Scientist: The target is a helix-turn-helix transcriptional regulator from Bacillales: MIKREHTPLEKLYSHLEEESPGKRIRKARLDKNLYLYELAELAGLTPEEISHIERGFVKIPKPKTVKKLAKVLSKPIWYLGCYDKLPEKTIGQKLKKARLYHAHTLSDAAKYLGVNERSIRNWEKDARKPLPDNLKKLEKYFGVLK

The starting design is a 79-residue minibinder: QEERLDREGFRLLFRRFEDEFDDDAALVAFDKVLMELKGQETFSESEILALMDKRGVFTEETKRAFKELFEEAARAASQ

The two are predicted to dock like this:
Amino acid sequence: MIKREHTPLEKLYSHLEEESPGKRIRKARLDKNLYLYELAELAGLTPEEISHIERGFVKIPKPKTVKKLAKVLSKPIWYLGCYDKLPEKTIGQKLKKARLYHAHTLSDAAKYLGVNERSIRNWEKDARKPLPDNLKKLEKYFGVLK
Amino acid sequence: QEERLDREGFRLLFRRFEDEFDDDAALVAFDKVLMELKGQETFSESEILALMDKRGVFTEETKRAFKELFEEAARAASQ
């Protein structure tokens, strides 16, 4: 949503570019006064993995990694993953956003919803429209976004 | 005697020192120095520099930045 009539696209994306999973994770770690090795021990990761995420070499951490860090850092999964900034205009966009809020892989989401993984992939691409029974399941799944 | 930082003072120093690293490898290498100091209550500048020298991966610029930050932190702790 544009808050100003003439906000340049560059300025909008510049704000989003400055806010990343790495920056949020680093801030949360430092707020807890933790060294890299201490967070690594608590989260079941390596200091190298954490440093690579914090410094932006890994731009999109795996959902499982975000979940581990969220537990230790006492932050919501969506906050550390920056999932709050993802679009939700289409059903496919909303499904991907909800899936990441759950810290689900495609396989996790398929199992959770009782559908095959190909269905998740096709819906997320907006390549197919969910049938009514599946749409009901998705609407419940979207509840995590509230 | 050389000034020493307690654990809290040293953590505050390191928080600032992390901001000085441009190189991820150097940051991770220093994290290993911190692991060697696990459980230690006070820290001196020369003691940390010796550990950094043992690893042999830190530039003179990085060691100079550490010295400056340590001395600043030591001044702040004495207030």
């Amino acid at each position: 949503m544009i808050k100003r009539e003439h906000t340049p696209l560059e300025k909008l994306y510049s704000h989003l570019e400055e806010e990343s999973p790495g920056k949020r994770i680093r801030k949360a770690r430092l707020d807890k006064n933790l060294y890299l090795y201490e967070l690594a021990e608590l989260a079941g990761l390596t200091p190298e993995e954490i440093s690579h995420i914090e410094r932006g070499f890994v731009k999109i951490p795996k959902p499982k990694t975000v979940k581990k860090l969220a537990k230790v850092l006492s932050k919501p999964i969506w906050y550390l993953g920056c999932y709050d900034k993802l679009p939700e205009k289409t059903i496919g966009q909303k499904l991907k956003k909800a899936r990441l809020y759950h810290a689900h892989t495609l396989s996790d989401a398929a199992k959770y919803l009782g559908v095959n993984e190909r269905s998740i992939r096709n819906w997320e691409k907006d390549a197919r429209k969910p049938l009514p029974d599946n749409l009901k399941k998705l609407e419940k799944y979207f509840g995590v976004l509230k | 005697q050389e000034e020493r930082l307690d654990r809290e003072g040293f953590r505050l120093l390191f928080r600032r020192f992390e901001d000085e690293f441009d190189d991820d490898a150097a940051l991770v290498a220093f994290d290993k120095v911190l692991m060697e100091l696990k459980g230690q209550e006070t820290f001196s500048e020369s003691e940390i520099l010796a550990l950094m020298d043992k690893r042999g991966v830190f530039t003179e610029e990085t060691k100079r930045a550490f010295k400056e930050l340590f001395e600043e932190a030591a001044r702040a702790a004495s207030q």

Where do they meet?

Colleague: Binder helix 1 faces target R26, R29, L30, N33, Y35 and E38. The following loop meets target R55, and helix 2 runs from target S51 and H52 across to L36 and Y37. All structures and binding changes here are computed predictions, not laboratory measurements.

Scientist: Call the best design so far the parent. Is the D31->L + L34->V variant worse at binding?

Colleague: Yes, it is predicted to be far worse. In helix 2, D31 hydrogen-bonds to the backbone of target L36 and Y37, while binder L34 rests against target Y35 and Y37. The variant has no reliable placement. Leucine cannot make those hydrogen bonds, though either change could be responsible.

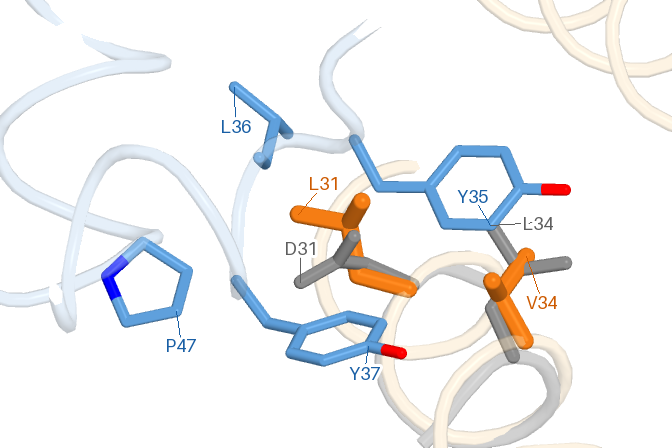
D31->L + L34->V overlaid on the parent's pose, with old side chains gray, new ones orange, and target Y35, L36, Y37 and P47 blue. The close-ups each come from a single predicted structure, whose polar contacts are dashed; the discussion ignores those that don't recur across predictions.

Scientist: Summarise the binding consequence of D22->E + A65->I.

Colleague: Enhanced binding is predicted, and this becomes the parent. Loop residue 22 goes from a backbone hydrogen bond with target R55 to a glancing contact, and position 65, in helix 4, has no lasting contact either way. The contacts do not explain the gain.

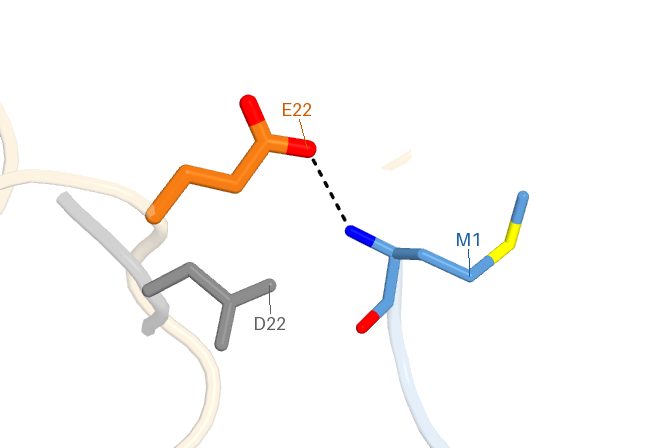
D22->E, shown with target M1.

Scientist: Is D23->E + E68->R bad news for binding?

Colleague: Neither good nor bad in the prediction, so the parent stays. Either acid at loop position 23 only grazes target R55, and neither residue at 68, in helix 4, steadily engages the target.

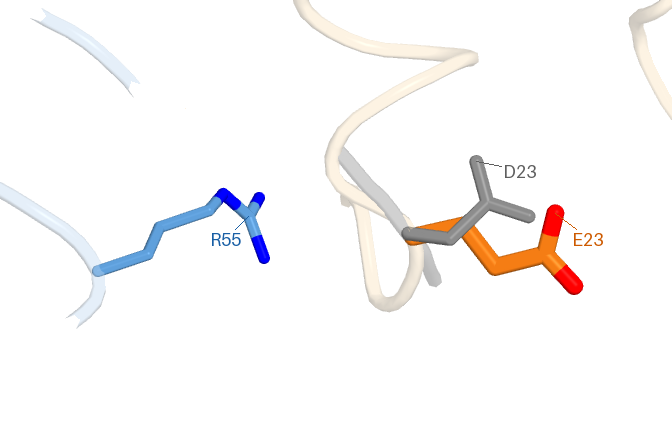
D23->E beside target R55.

Scientist: With E22->D + K38->R, is binding tightened or loosened?

Colleague: Seemingly neither, as modelled, and neither change is kept. Position 22 still just brushes target R55. Loop residue 38 trades a salt bridge with target E41 for packing against Y37, perhaps an even exchange.

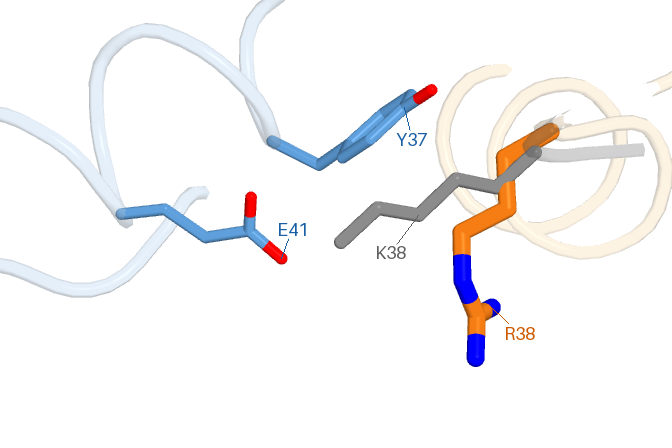
K38->R with target Y37 and E41.

Scientist: Sort D24->M: stronger binder, weaker binder or no change.

Colleague: Weaker binder, by prediction. D24, in helix 2, hydrogen-bonds to target S51 and lies against R55 and F57. Methionine touches target S51 and H52 without that bond, suggesting this polar patch prefers a short hydrogen-bond acceptor.

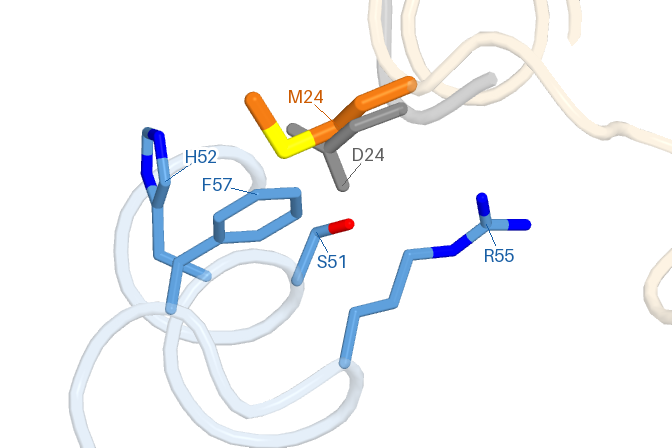
D24->M among target S51, H52, R55 and F57.

Scientist: Does L34->P bind worse than the parent?

Colleague: Yes, it is expected to. Proline still touches target Y35 and Y37, but binder K38 loses its salt bridge to target E41. Lacking a backbone NH, proline may disturb helix 2 and the loop beyond.

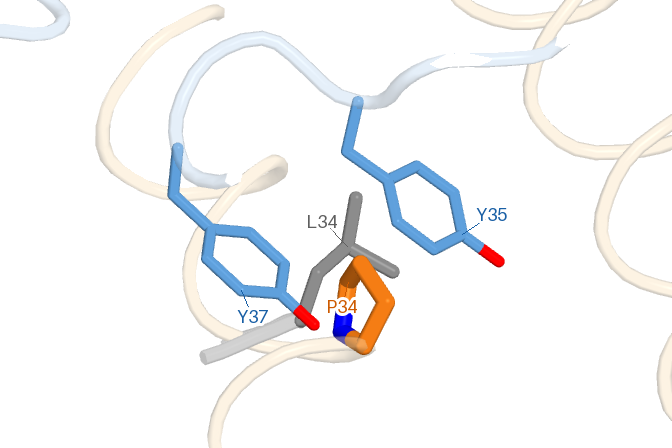
L34->P with target Y35 and Y37.

Scientist: Sum up what F14->L does to binding.

Colleague: Greatly reduced predicted binding. F14, in helix 1, leans on target Y35, and with leucine no dependable pose emerges. Both are hydrophobic, so the ring's size and flat face probably matter.

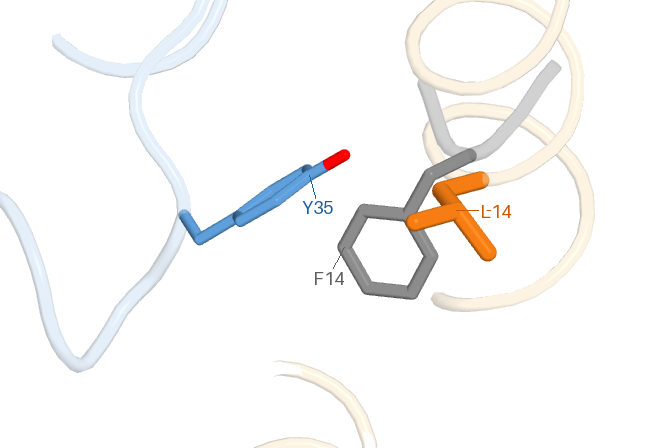
F14->L beside target Y35.

Scientist: Is V28->I bad news?

Colleague: No, it is good news for predicted binding, and it joins the parent. Valine in helix 2 contacts target E48, while isoleucine also reaches P47. Its extra carbon plausibly fills space against the nonpolar proline ring.

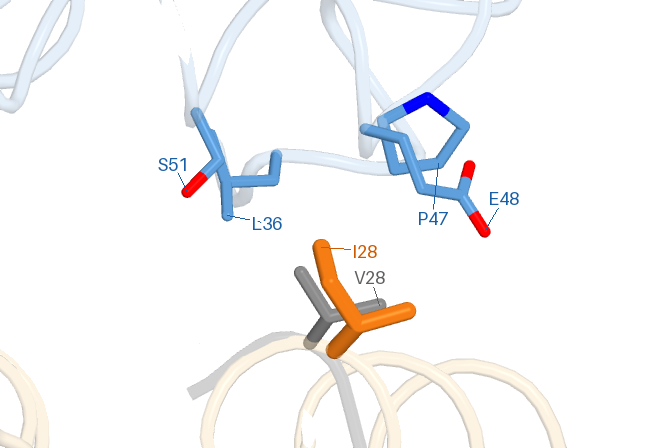
V28->I with target L36, P47, E48 and S51.

Scientist: Does D23->N + D31->G tighten or loosen binding?

Colleague: It loosens it greatly, by the look of the prediction, leaving no trustworthy pose. D23 hardly meets target R55, so the likelier cause is losing D31's bonds to the target backbone, perhaps with glycine also destabilising the helix.

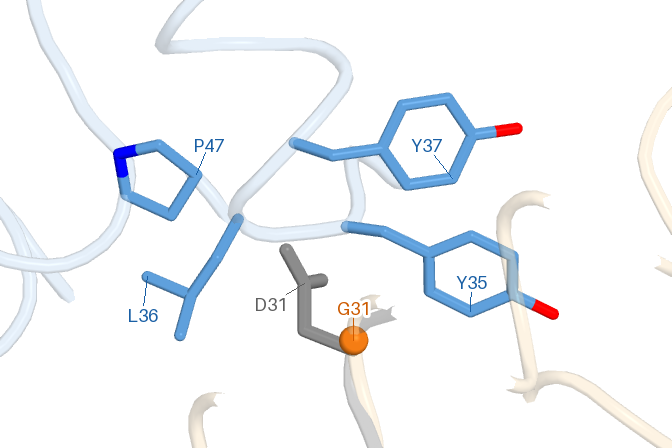
D31->G overlaid on the parent's pose, with target Y35, L36, Y37 and P47.

Scientist: Which bin takes A73->E: stronger, weaker or unchanged?

Colleague: Unchanged predicted binding, so the parent stands. Neither alanine nor glutamate at this helix 4 position holds a contact with the target.

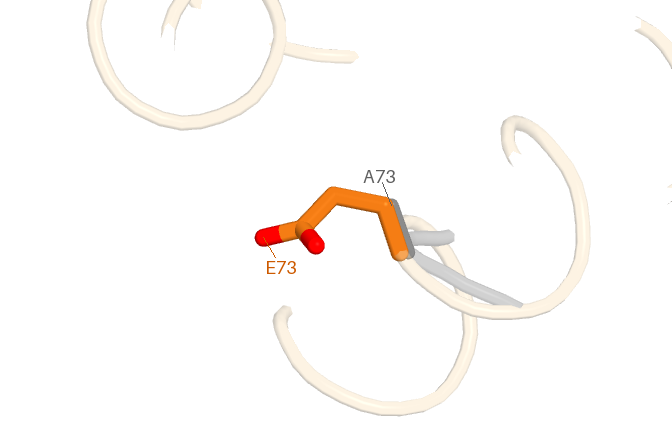
A73->E, with no target residue near enough to draw.

Scientist: Is R11->H + D31->V a worse binder?

Colleague: Yes, far worse as computed. R11, in helix 1, hydrogen-bonds to the backbone of target N33, lies against Y35 and pairs with E38. Replacing it along with D31 alters polar anchors on both helices, and the variant cannot be placed reliably.

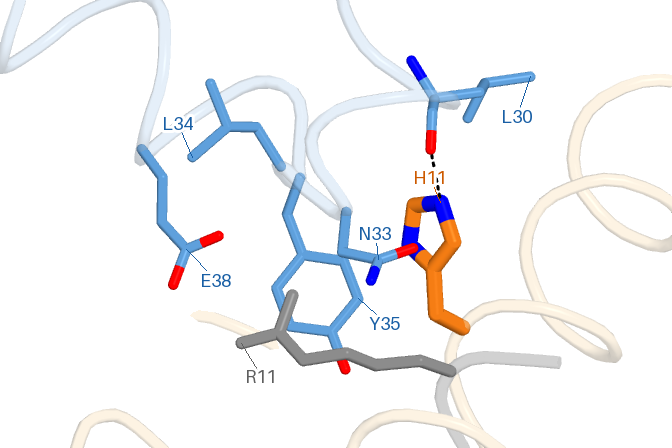
R11->H with target L30, N33, L34, Y35 and E38.

Scientist: What is the consequence of R11->M + L34->Y?

Colleague: Sharply reduced binding is predicted, with an uncertain pose. Methionine cannot form R11's salt bridge with target E38, and tyrosine may crowd target Y35 and Y37, where leucine fits. The two effects cannot be separated.

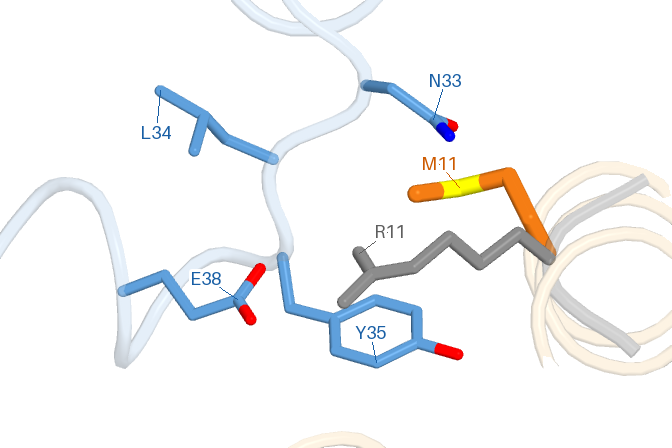
R11->M overlaid on the parent's pose, with target N33, L34, Y35 and E38.

Scientist: Does F10->Y + D19->G spell bad news?

Colleague: Yes, very bad news for modelled binding. Position 10 goes from skimming target Y35 to packing against it, but position 19 loses its salt bridge with target R26. That loss, or glycine's flexibility in helix 1, may outweigh the added packing.

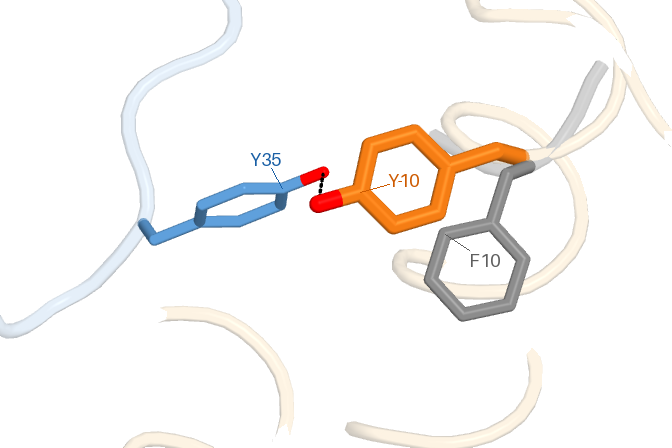
F10->Y beside target Y35.

Scientist: With E22->Y + D31->W, is binding tighter or looser?

Colleague: Much looser, the prediction suggests, with no convincing placement. In this parent, E22 makes a backbone hydrogen bond with target R55, which tyrosine could in principle keep. Tryptophan seems the greater problem, putting a bulky ring where D31 meets the target backbone.

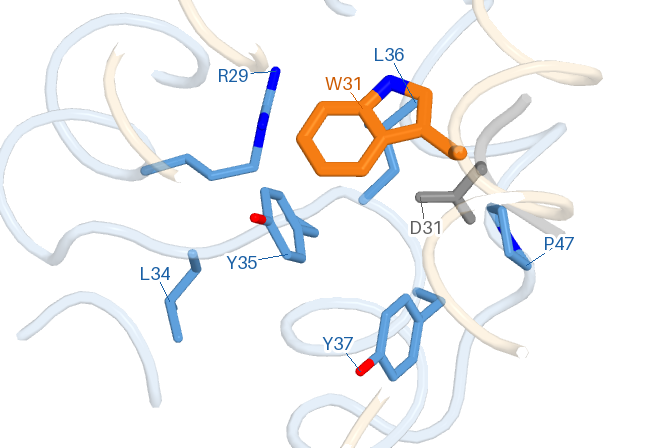
D31->W overlaid on the parent's pose, with target R29, L34, Y35, L36, Y37 and P47.

Scientist: Classify L34->M as stronger, weaker or unchanged.

Colleague: Weaker, as modelled. Methionine touches target Y35 and Y37 just as leucine does, so the contacts give no clear reason. Leucine's branched, less flexible shape may fit better.

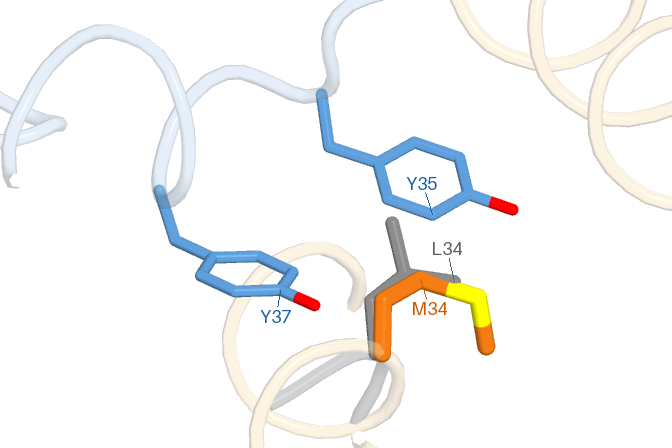
L34->M with target Y35 and Y37.

Scientist: Is E18->L + D31->E worse at binding than the parent?

Colleague: Yes, far worse in the prediction, and its pose is unresolved. Leucine cannot replace the salt bridges from E18, in helix 1, to target R26 and R29. Glutamate keeps D31's charge but may be too long for its bonds to the target backbone. Neither change is tested alone.

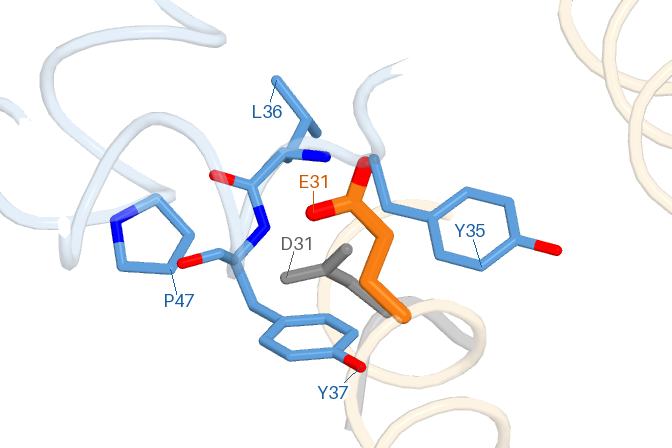
D31->E overlaid on the parent's pose, with target Y35, L36, Y37 and P47.

Scientist: Summarise the effect of R11->A + M35->R.

Colleague: Enhanced predicted binding, and both changes enter the parent. R35, in helix 2, keeps methionine's packing against target Y37 and adds a salt bridge to E41. A11 scarcely reaches target N33, but the pose shifts and binder R7 takes over R11's contacts with target N33, Y35 and E38. The gain may come from adding one charge pair while replacing another, though neither change earns the credit alone.

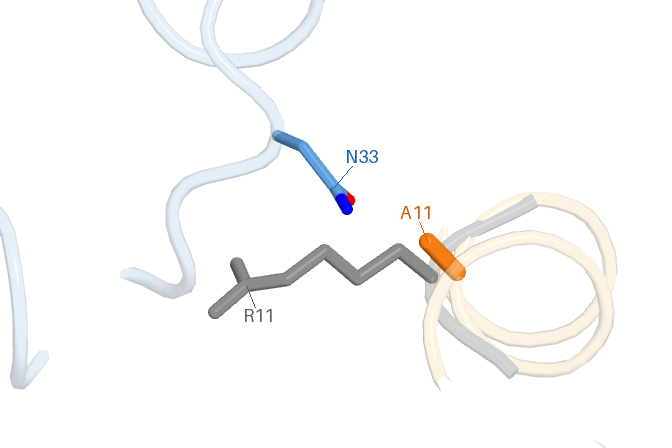
R11->A beside target N33.

Scientist: Is E22->D + L34->A bad news for binding?

Colleague: Yes, predicted binding falls. D22 gains a backbone hydrogen bond and a salt bridge with target R55, but A34 keeps only target Y35, losing Y37. The pose shifts and binder R7 loses its contacts. Since E22->D appears earlier in a neutral pair, the small alanine is the likelier cause.

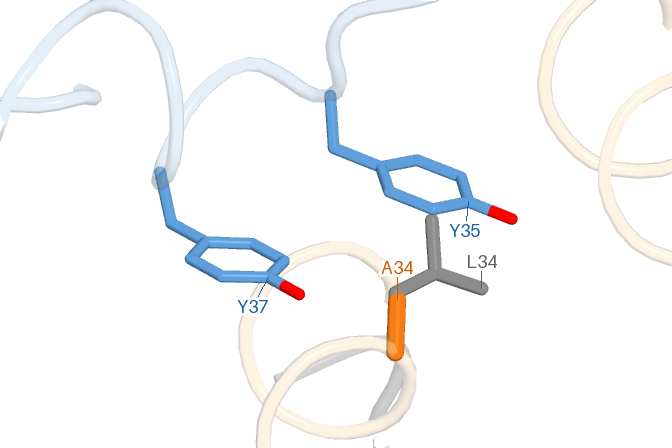
L34->A with target Y35 and Y37.

Scientist: With F10->L + A11->R, is binding tightened or loosened?

Colleague: Seemingly neither, as computed, so the parent remains. L10 largely withdraws from target Y35, while R11 regains target N33, Y35 and E38. In the shifted pose, binder E8 hydrogen-bonds to target N33 and binder F14 reaches target L36, but R7 lets go. The two binder arginines appear to be alternatives for one job.

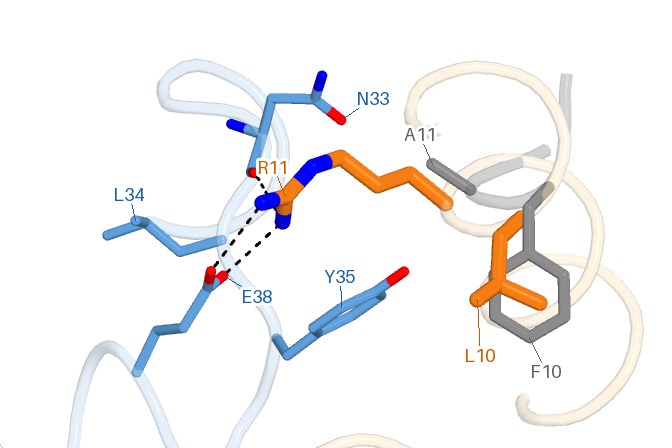
F10->L + A11->R with target N33, L34, Y35 and E38.

Scientist: Which design is best overall?

Colleague: The one carrying R11->A + D22->E + V28->I + M35->R + A65->I, predicted to bind far better than the start, with a confidently modelled interface: QEERLDREGFALLFRRFEDEFEDDAALIAFDKVLRELKGQETFSESEILALMDKRGVFTEETKRIFKELFEEAARAASQ

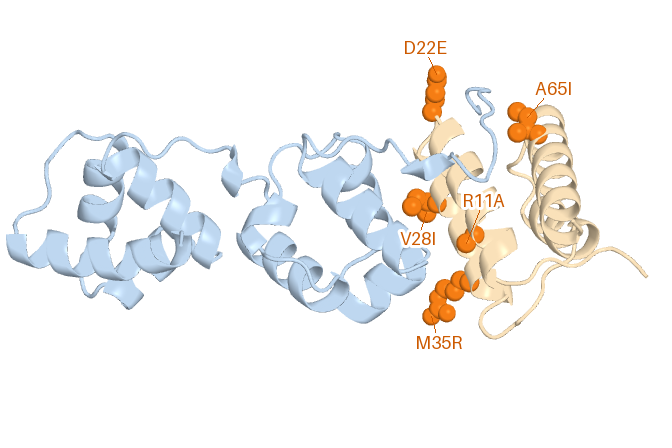
The final complex, with target pale blue, binder pale orange and side chains that differ from the start as orange spheres.

Scientist: What does this target want from a binder?

Colleague: The predictions favor well-fitted hydrophobic groups around target Y35 and Y37: phenylalanine at binder position 14, with F10 alongside, and leucine at 34. Binder L27 covers target L36, and isoleucine at 28 reaches target P47.

Around these they favor polar anchors. Binder D31 bonds to the backbone of target L36 and Y37, and binder D24 to target S51 and H52. Acids at binder 18 and 19 face the target's R26 and R29 patch. An arginine at binder 7 or 11 serves target N33 and E38, while binder R35 and K38 pair with target E41.

They disfavor leucine at 14, methionine at 24 and replacing binder L34. Every variant lacking D31 fares far worse, as do those lacking E18 or D19, although each carries a second change. On these predictions, those acids are best kept.